Target, the LuxR-type HTH domain of the putative transcriptional regulator y4qH from Sinorhizobium fredii: AVQKIPALSLREKECVLWVARGKSSWDIGVIMRISENTVNFHIKNVMRKLGTSSRTVAAIKAISLG

Starting binder, a 124-residue nanobody: EVQLLESGGGEVQPGGSLRLSCAASGFTVSSYYMSWYRQAPGKQREWVSIIEDDGSIVYAESVKGRFTISRDNAKNTLYLQMSSLRAEDTAVYYCARIDLGTPSSPGKLAEFYWGQGTLVTVKP

A model of the two together, with the target as the first chain:
């Protein structure tokens, strides 16, 4: 059976969509009203869940899964 | 009515090249995130390359340096130039338009519109 990738949290999904739109972690923090460090934490979690060291590739992999 | 029609697939020797085309109708390719995906027999569909509406391009690590995505706005057509082809590149290649979800209401991350696919076979 094909294993599913771990589900992304709401905050992780929000960060992913802004990364896909080319926003920096600083910009995302301003938009979401959270710190840049918190944004980076969410993005790193997505990267770990999807097995990549690139935030852009992580965002693309996430949108590929729906 | 969004339609995507891939062409250019075929058989090729290792190290060879092919150019895939994706003719789009019902929308303007330069206004959307456009992409190539592939699916080898018995495997999940995987991302190959994406060109964003602003022209920014990203490749999967496995094809970087060998594949080039491009578009011709006058012909409303997306391309994938493949070179240095390997056996593991054998797959059905799909063109897709990607409509990103709204970040503030992110339920579904994206909506995809797929073509029918074109088969690329890299022979031993």
């Amino acid at each position: 059976a094909v294993q599913k990738i771990p589900a992304l949290s709401l905050r992780e999904k929000e960060c992913v969509l802004w990364v896909a739109r080319g926003k920096s972690s600083w910009d995302i923090g301003v938009i979401m009203r959270i710190s840049e460090n918190t944004v980076n934490f969410h993005i790193k979690n997505v990267m770990r869940k999807l097995g990549t060291s690139s935030r852009t590739v992580a965002a693309i992999k996430a949108i590929s899964l729906g | 009515e969004v339609q995507l029609l891939e062409s250019g697939g075929g058989e090729v020797q290792p190290g060879g090249s092919l150019r895939l085309s994706c003719a789009a109708s019902g929308f303007t390719v330069s206004s959307y995130y456009m992409s190539w995906y592939r699916q080898a027999p018995g495997k999940q569909r995987e991302w190959v390359s994406i060109i964003e509406d602003d022209g920014s391009i990203v490749y999967a690590e496995s094809v970087k340096g060998r594949f080039t995505i491009s578009r011709d706005n006058a012909k409303n057509t997306l391309y994938l130039q493949m070179s240095s082809l390997r056996a593991e590149d054998t797959a059905v290649y799909y063109c897709a338009r990607i409509d990103l979800g709204t970040p503030s209401s992110p339920g579904k991350l994206a909506e995809f519109y797929w073509g029918q696919g074109t088969l690329v076979t890299v022979k031993p």

The site was mostly helical and drew on two stretches of the target, roughly L10 to R21 and T56 to G66. The binder's CDR3 lay along the first, with P103 against target L17, W18 and R21, while L109 bridged both stretches. From CDR1, Y33 hydrogen bonded to the backbone of target A20. Framework W47 joined I50 and V58 of CDR2 around target I60, and framework Y37 hydrogen bonded to target S64.

Residues belong to the binder unless marked as the target's, and numbering runs sequentially along each chain, without an antibody scheme. Every structure and every effect on binding here was computed, and none was measured. Each round made swaps in the best design so far, called the reference.

In round 1, S104P lowered predicted affinity. The CDR3 serine had made no lasting contact. Proline reached target E14, but nearby P106 lost target K13 and E14, so stiffening the loop may have displaced a useful neighbour. The starting design remained the reference.

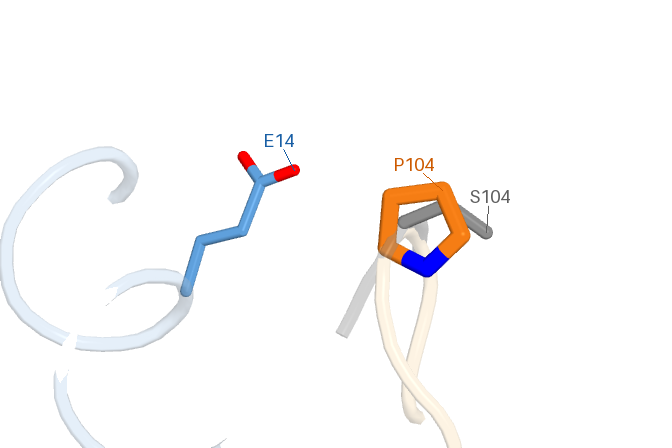
S104P beside target E14, with the old side chain in gray, the new one in orange and the target in blue. The close-ups each come from a single predicted structure, whose polar contacts are dashed; a bond that most other predictions lack is treated as absent in the text.

In round 2, modelled binding improved after E52F. The CDR2 glutamate had only grazed target A20, whereas phenylalanine settled against target T56 and I60. Replacing a charge with a nonpolar ring plausibly suited this largely hydrophobic patch. The variant became the reference.

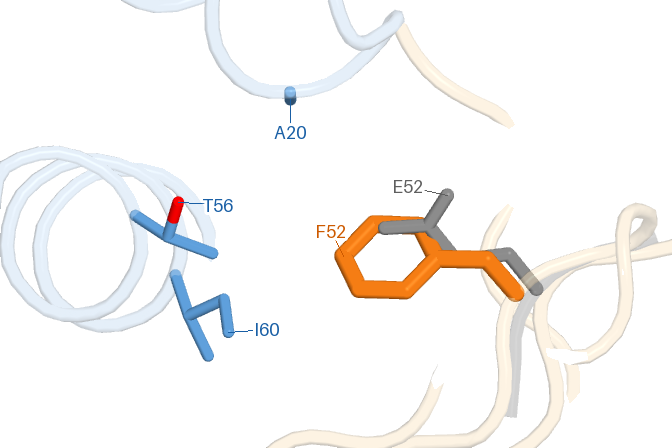
E52F with target A20, T56 and I60.

Round 3 retried S104P, which was predicted to bind about as well as the new reference. Serine and proline both just brushed target E14. This time P106 kept its contacts and S105 gained a hydrogen bond to the backbone of target L10, which may be why the earlier penalty disappeared. The swap was not kept.

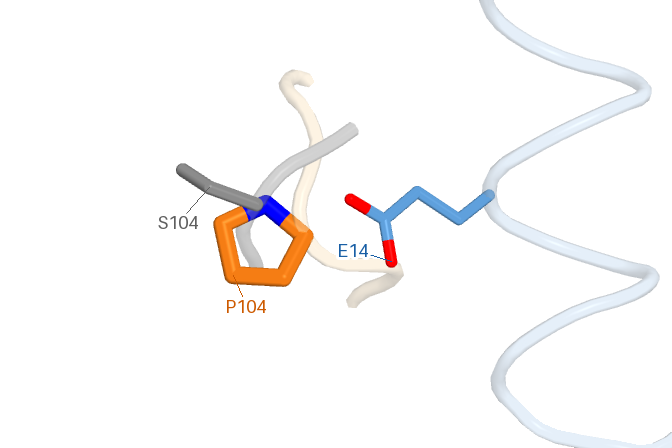
S104P near target E14.

With V58F and S104P in round 4, computed binding stayed put. V58 had rested on target I60, and phenylalanine extended that contact to target T56, while position 104 remained at the fringe of target E14. Covering more surface brought no evident benefit, and the reference stood.

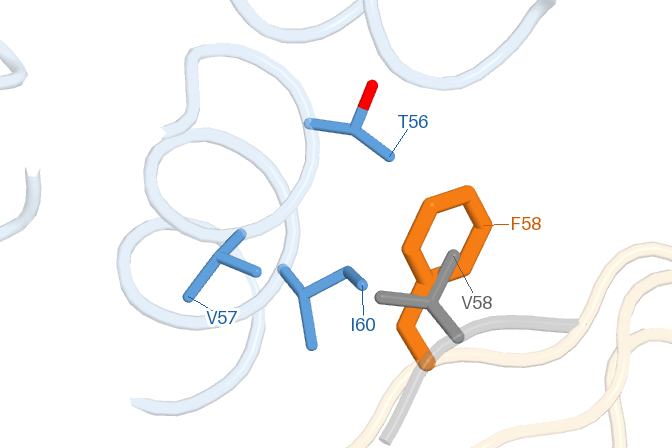
V58F with target T56, V57 and I60.

Round 5 combined I50V and F112W, and the predicted grip was looser. The shorter valine still met target I60, and tryptophan in CDR3 added target S64 to the existing contact with target I63. However, L109 lost target A62 and G66. Either thinner packing at 50 or crowding at 112 could have been responsible, and both swaps were dropped.

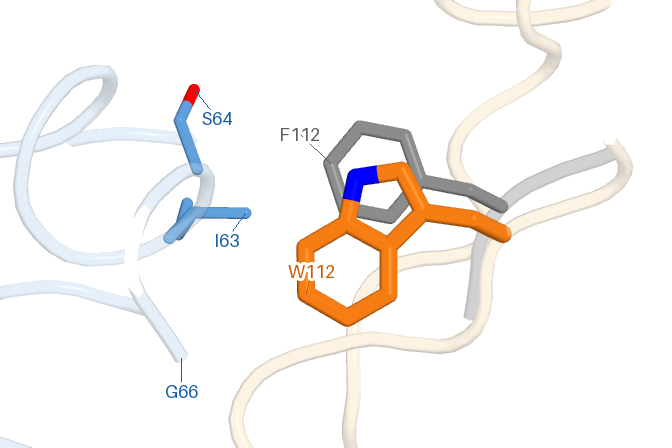
F112W with target I63, S64 and G66.

Once F52A and A110V were introduced in round 6, the modelled interaction weakened. Alanine gave up the ring's packing against target T56 and I60, although V110 in CDR3 made firmer contact with target I63 than A110 had. Given round 2, the lost bulk at 52 was the likelier cause, though it was not tested alone. Neither swap was kept.

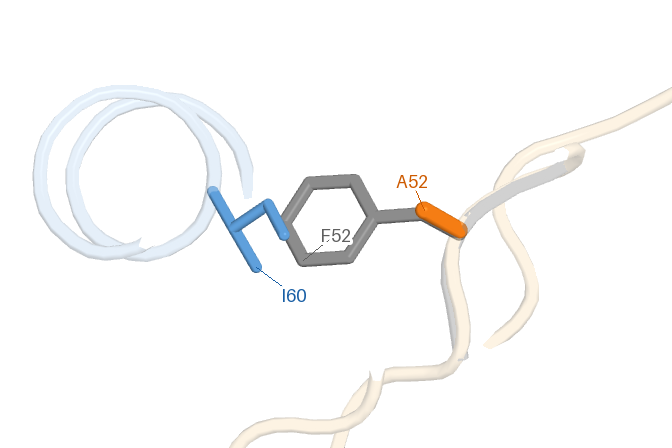
F52A near target I60, with the old binder laid onto the new pose.

In round 7, predicted affinity for the variant with Y33W and F52I went up slightly. Tryptophan exchanged the tyrosine's hydrogen bond for broad nonpolar contact with target A20, I60 and I63. Isoleucine kept target I60 but let go of target T56. The framework shifted too: W47 moved from target I60 to target S64 and L65, and Y37 now bonded to the backbone of target S64. The larger ring at 33 may have offset the smaller residue at 52, and the pair went forward as the reference.

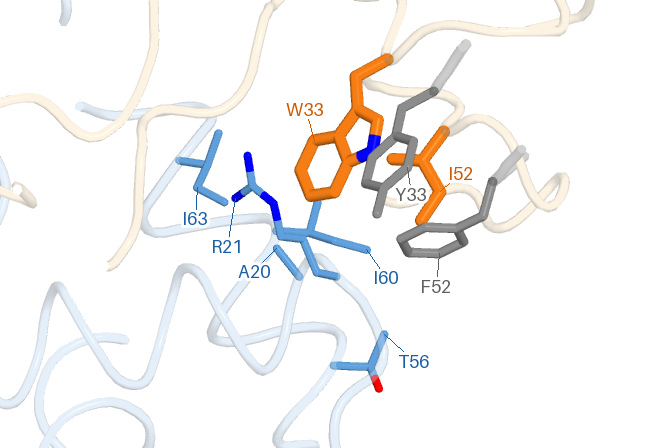
Y33W and F52I with target A20, R21, T56, I60 and I63.

Round 8 brought I52F and V58F, a pair expected to bind worse than the reference. Both positions had touched target I60, and both new rings lay against target T56 and I60, while W33 lost its hold on target I60. Each phenylalanine had been tolerated before, even together in round 4, so crowding in the presence of W33 was a reasonable inference. The pair was discarded.

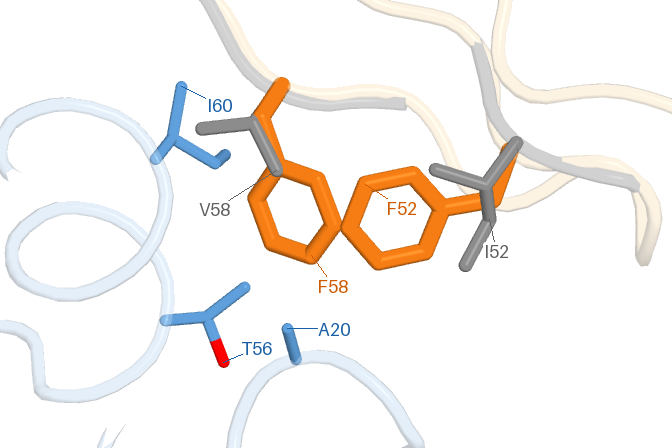
I52F and V58F with target A20, T56 and I60, the old binder laid onto the new pose.

With W33Y and V58F in round 9, computed binding fell sharply. Tyrosine recovered the hydrogen bond to the backbone of target A20 but lacked tryptophan's contacts with target I60 and I63. F58 traded target V57 for target T56, and W47 came away from target S64 and L65. The loss may have reflected this wider rearrangement of packing, and the reference was unchanged.

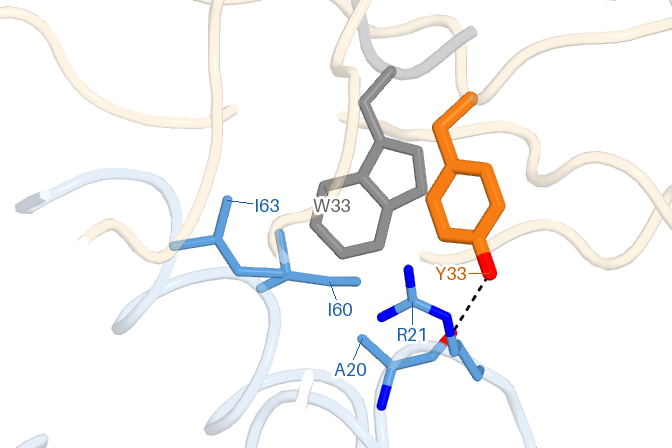
W33Y with target A20, R21, I60 and I63.

In round 10, the I50Y variant's predicted grip was far looser. Tyrosine contacted target I60 just as isoleucine had, but W47 shifted from target S64 and L65 toward target I60, and Y37 switched its hydrogen bond away from the backbone of target S64. A large, polar-tipped ring probably fitted here only by disturbing its neighbours. I50 stayed.

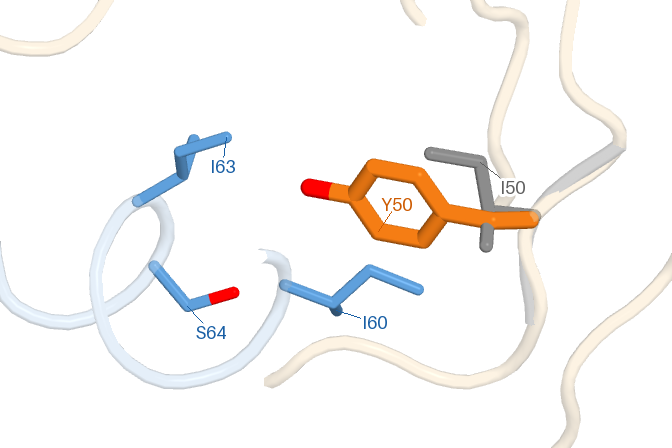
I50Y with target I60, I63 and S64, the old binder laid onto the new pose.

Once L109W was introduced in round 11, the modelled interaction weakened. Leucine had sat among target K13, L17, A62 and I63. Tryptophan reached target L8 and V16 but left target L17, and P103 lost target R21. Even a new salt bridge between E46 and target K4 did not compensate. The space between the helices seemed to prefer a slimmer, more flexible side chain, and leucine was retained.

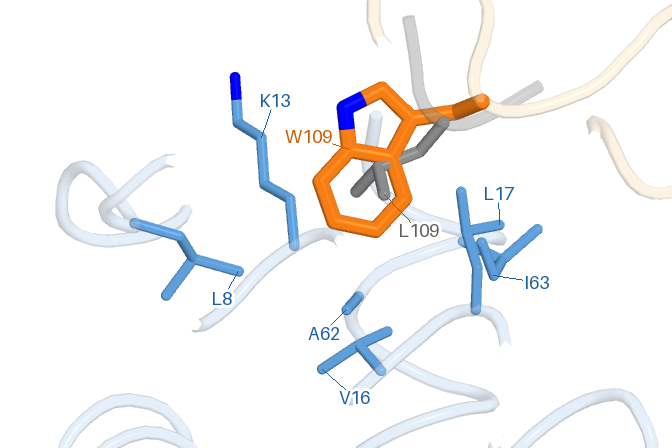
L109W among target L8, K13, V16, L17, A62 and I63.

Round 12 paired W33Y with T102R, and predicted affinity stayed about the same. Of the tryptophan's partners, tyrosine kept only target I63. Threonine had skimmed target L17, and arginine did little more beside target L17 and R21. Losing W33 was therefore not always costly, which suggested that round 9 depended on the combination. Neither swap was adopted.

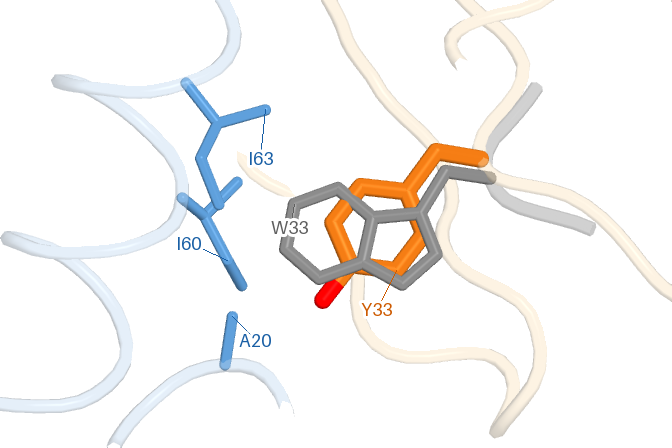
W33Y with target A20, I60 and I63.

In round 13, computed binding remained comparable after W33Y and P106S. Tyrosine again held only target I63. Serine gave up the proline's packing against target K13 and E14, but the backbone of S105 gained a hydrogen bond to target E14, perhaps making up the difference. The reference stood.

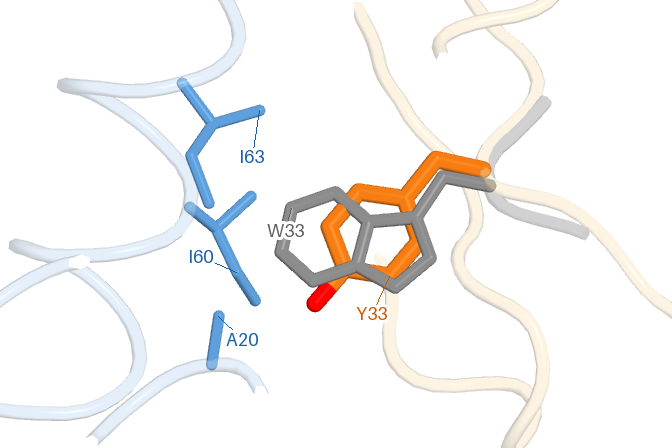
W33Y beside target A20, I60 and I63.

Round 14 tried W33F with P106S, which was predicted to bind worse than the reference. Phenylalanine only grazed target A20 and I63, where tryptophan had packed, and S106 had no stable partner. The variant differed from that of round 13 only by the hydroxyl at 33, so tyrosine was preferred to phenylalanine in this background, possibly because it seated the ring better. Both swaps were dropped.

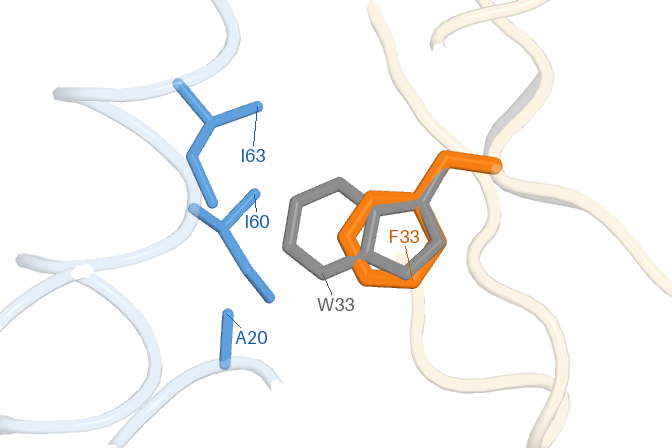
W33F with target A20, I60 and I63.

With P103W and G107Y in round 15, the modelled grip loosened. Proline had nestled against target L17, W18 and R21, whereas tryptophan lay against target E14 instead. Position 107 hardly reached target K13 as either glycine or tyrosine. Vacating the proline's patch was the more apparent cost, though losing a flexible glycine could also have mattered. The reference was kept.

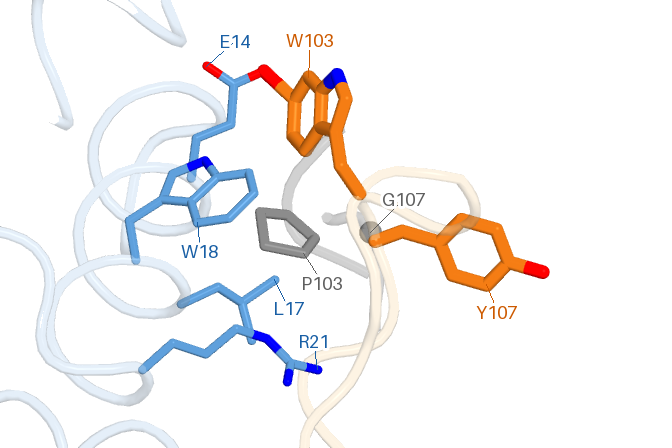
P103W and G107Y with target E14, L17, W18 and R21.

Once I98Y and L109M were introduced in round 16, the predicted interaction strengthened greatly. I98, near the start of CDR3, had scarcely reached target I63. Tyrosine packed against target I63 and S64 and hydrogen bonded to the latter, a good chemical match for adjacent nonpolar and polar residues. Methionine kept the leucine's partners and added target V16. Elsewhere, W33 gained target A59, while L100 lost its packing with target A20 and R21. This variant became the reference.

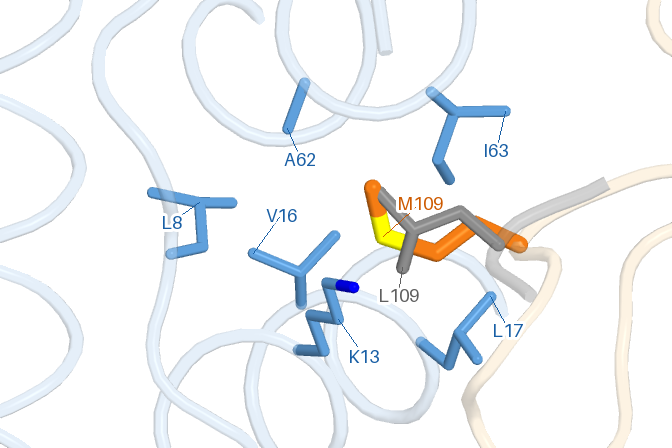
L109M among target L8, K13, V16, L17, A62 and I63.

In round 17, predicted affinity for the M109L variant stayed about the same. Leucine lost target V16 but held target K13, L17, A62 and I63. This reversion separated the previous pair: because the gain survived without methionine, I98Y appeared to account for most of it. The reference kept M109.

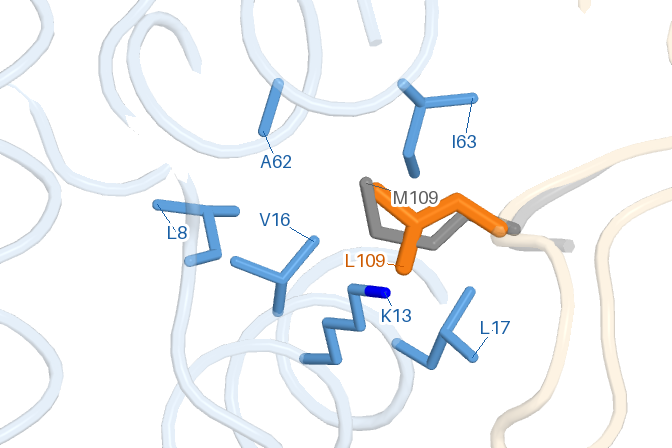
M109L among target L8, K13, V16, L17, A62 and I63.

In round 18, modelled binding deteriorated severely after I50Y and F112M. Beforehand, I50 had rested on target I60 and F112 had lightly touched target I63. The variant could not be placed reliably on the target, so there were no new contacts to interpret. The result agreed with I50Y alone in round 10, but left the effect of F112M unknown. Neither swap was kept.

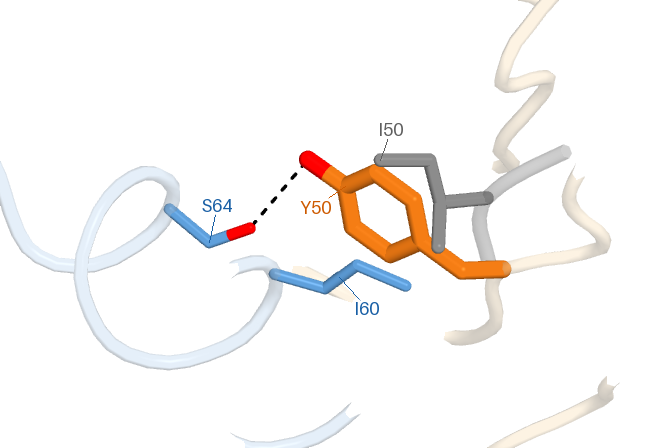
I50Y with target I60 and S64.

Round 19 combined S56N and P103V, which were expected to bind far worse than the reference. In CDR2, S56 had been marginally in touch with target T56, and asparagine found no lasting contact. Valine only brushed target L17 and R21 and missed target W18, and the backbone of G101 lost its hydrogen bond to target R21. As in round 15, proline seemed important for fit and loop shape, though it was never replaced alone. Both swaps were discarded.

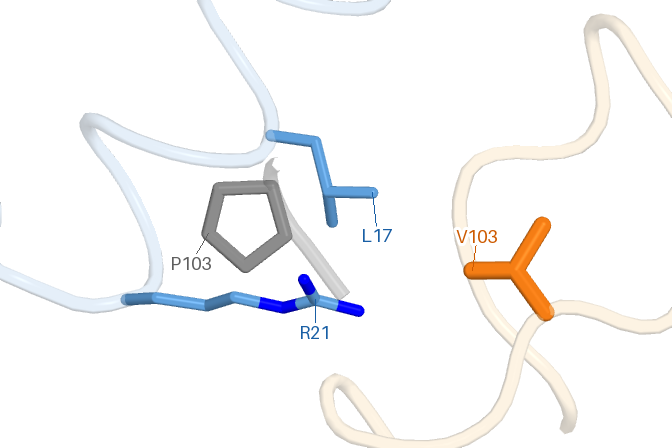
P103V with target L17 and R21, the old binder laid onto the new pose.

The best design overall came from round 16. It carried Y33W, E52I, I98Y and L109M, had a confidently modelled interface, and was predicted to bind far better than the start.

Final sequence: EVQLLESGGGEVQPGGSLRLSCAASGFTVSSYWMSWYRQAPGKQREWVSIIIDDGSIVYAESVKGRFTISRDNAKNTLYLQMSSLRAEDTAVYYCARYDLGTPSSPGKMAEFYWGQGTLVTVKP

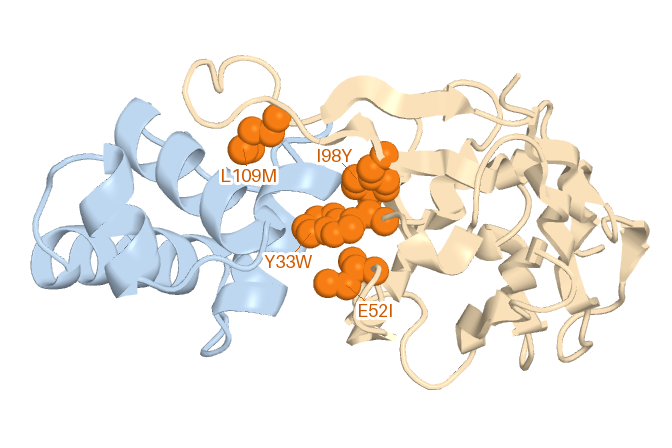
The whole final complex, with the target in pale blue, the binder in pale orange and the side chains that differ from the start as orange spheres.

Taken together, the predictions favored a binder that covered the nonpolar surface around target I60 and I63 with closely fitting side chains. The clearest gain came from tyrosine at 98, which offered a ring to target I63 and a hydrogen bond to target S64. Position 52 did well with a substantial hydrophobic residue, isoleucine or phenylalanine, beside aliphatic I50 and V58. Tryptophan at 33 gave the broadest packing, with tyrosine sometimes comparable, while Y37 and W47 held target S64 and L65. In the rest of CDR3, the predictions favored proline at 103 against target L17, W18 and R21, the backbone hydrogen bond from G101, and leucine or methionine at 109 between the helices.

They argued most directly against tyrosine at 50 and tryptophan at 109, and against phenylalanine at 33 in the one background tested. Paired swaps also cautioned against replacing P103, shrinking 52 to alanine or adding a ring at 58, and proline at 104 offered no benefit. Extra bulk was favored mainly where a side chain had fallen short of the target, and was generally best avoided where an aliphatic residue already fitted.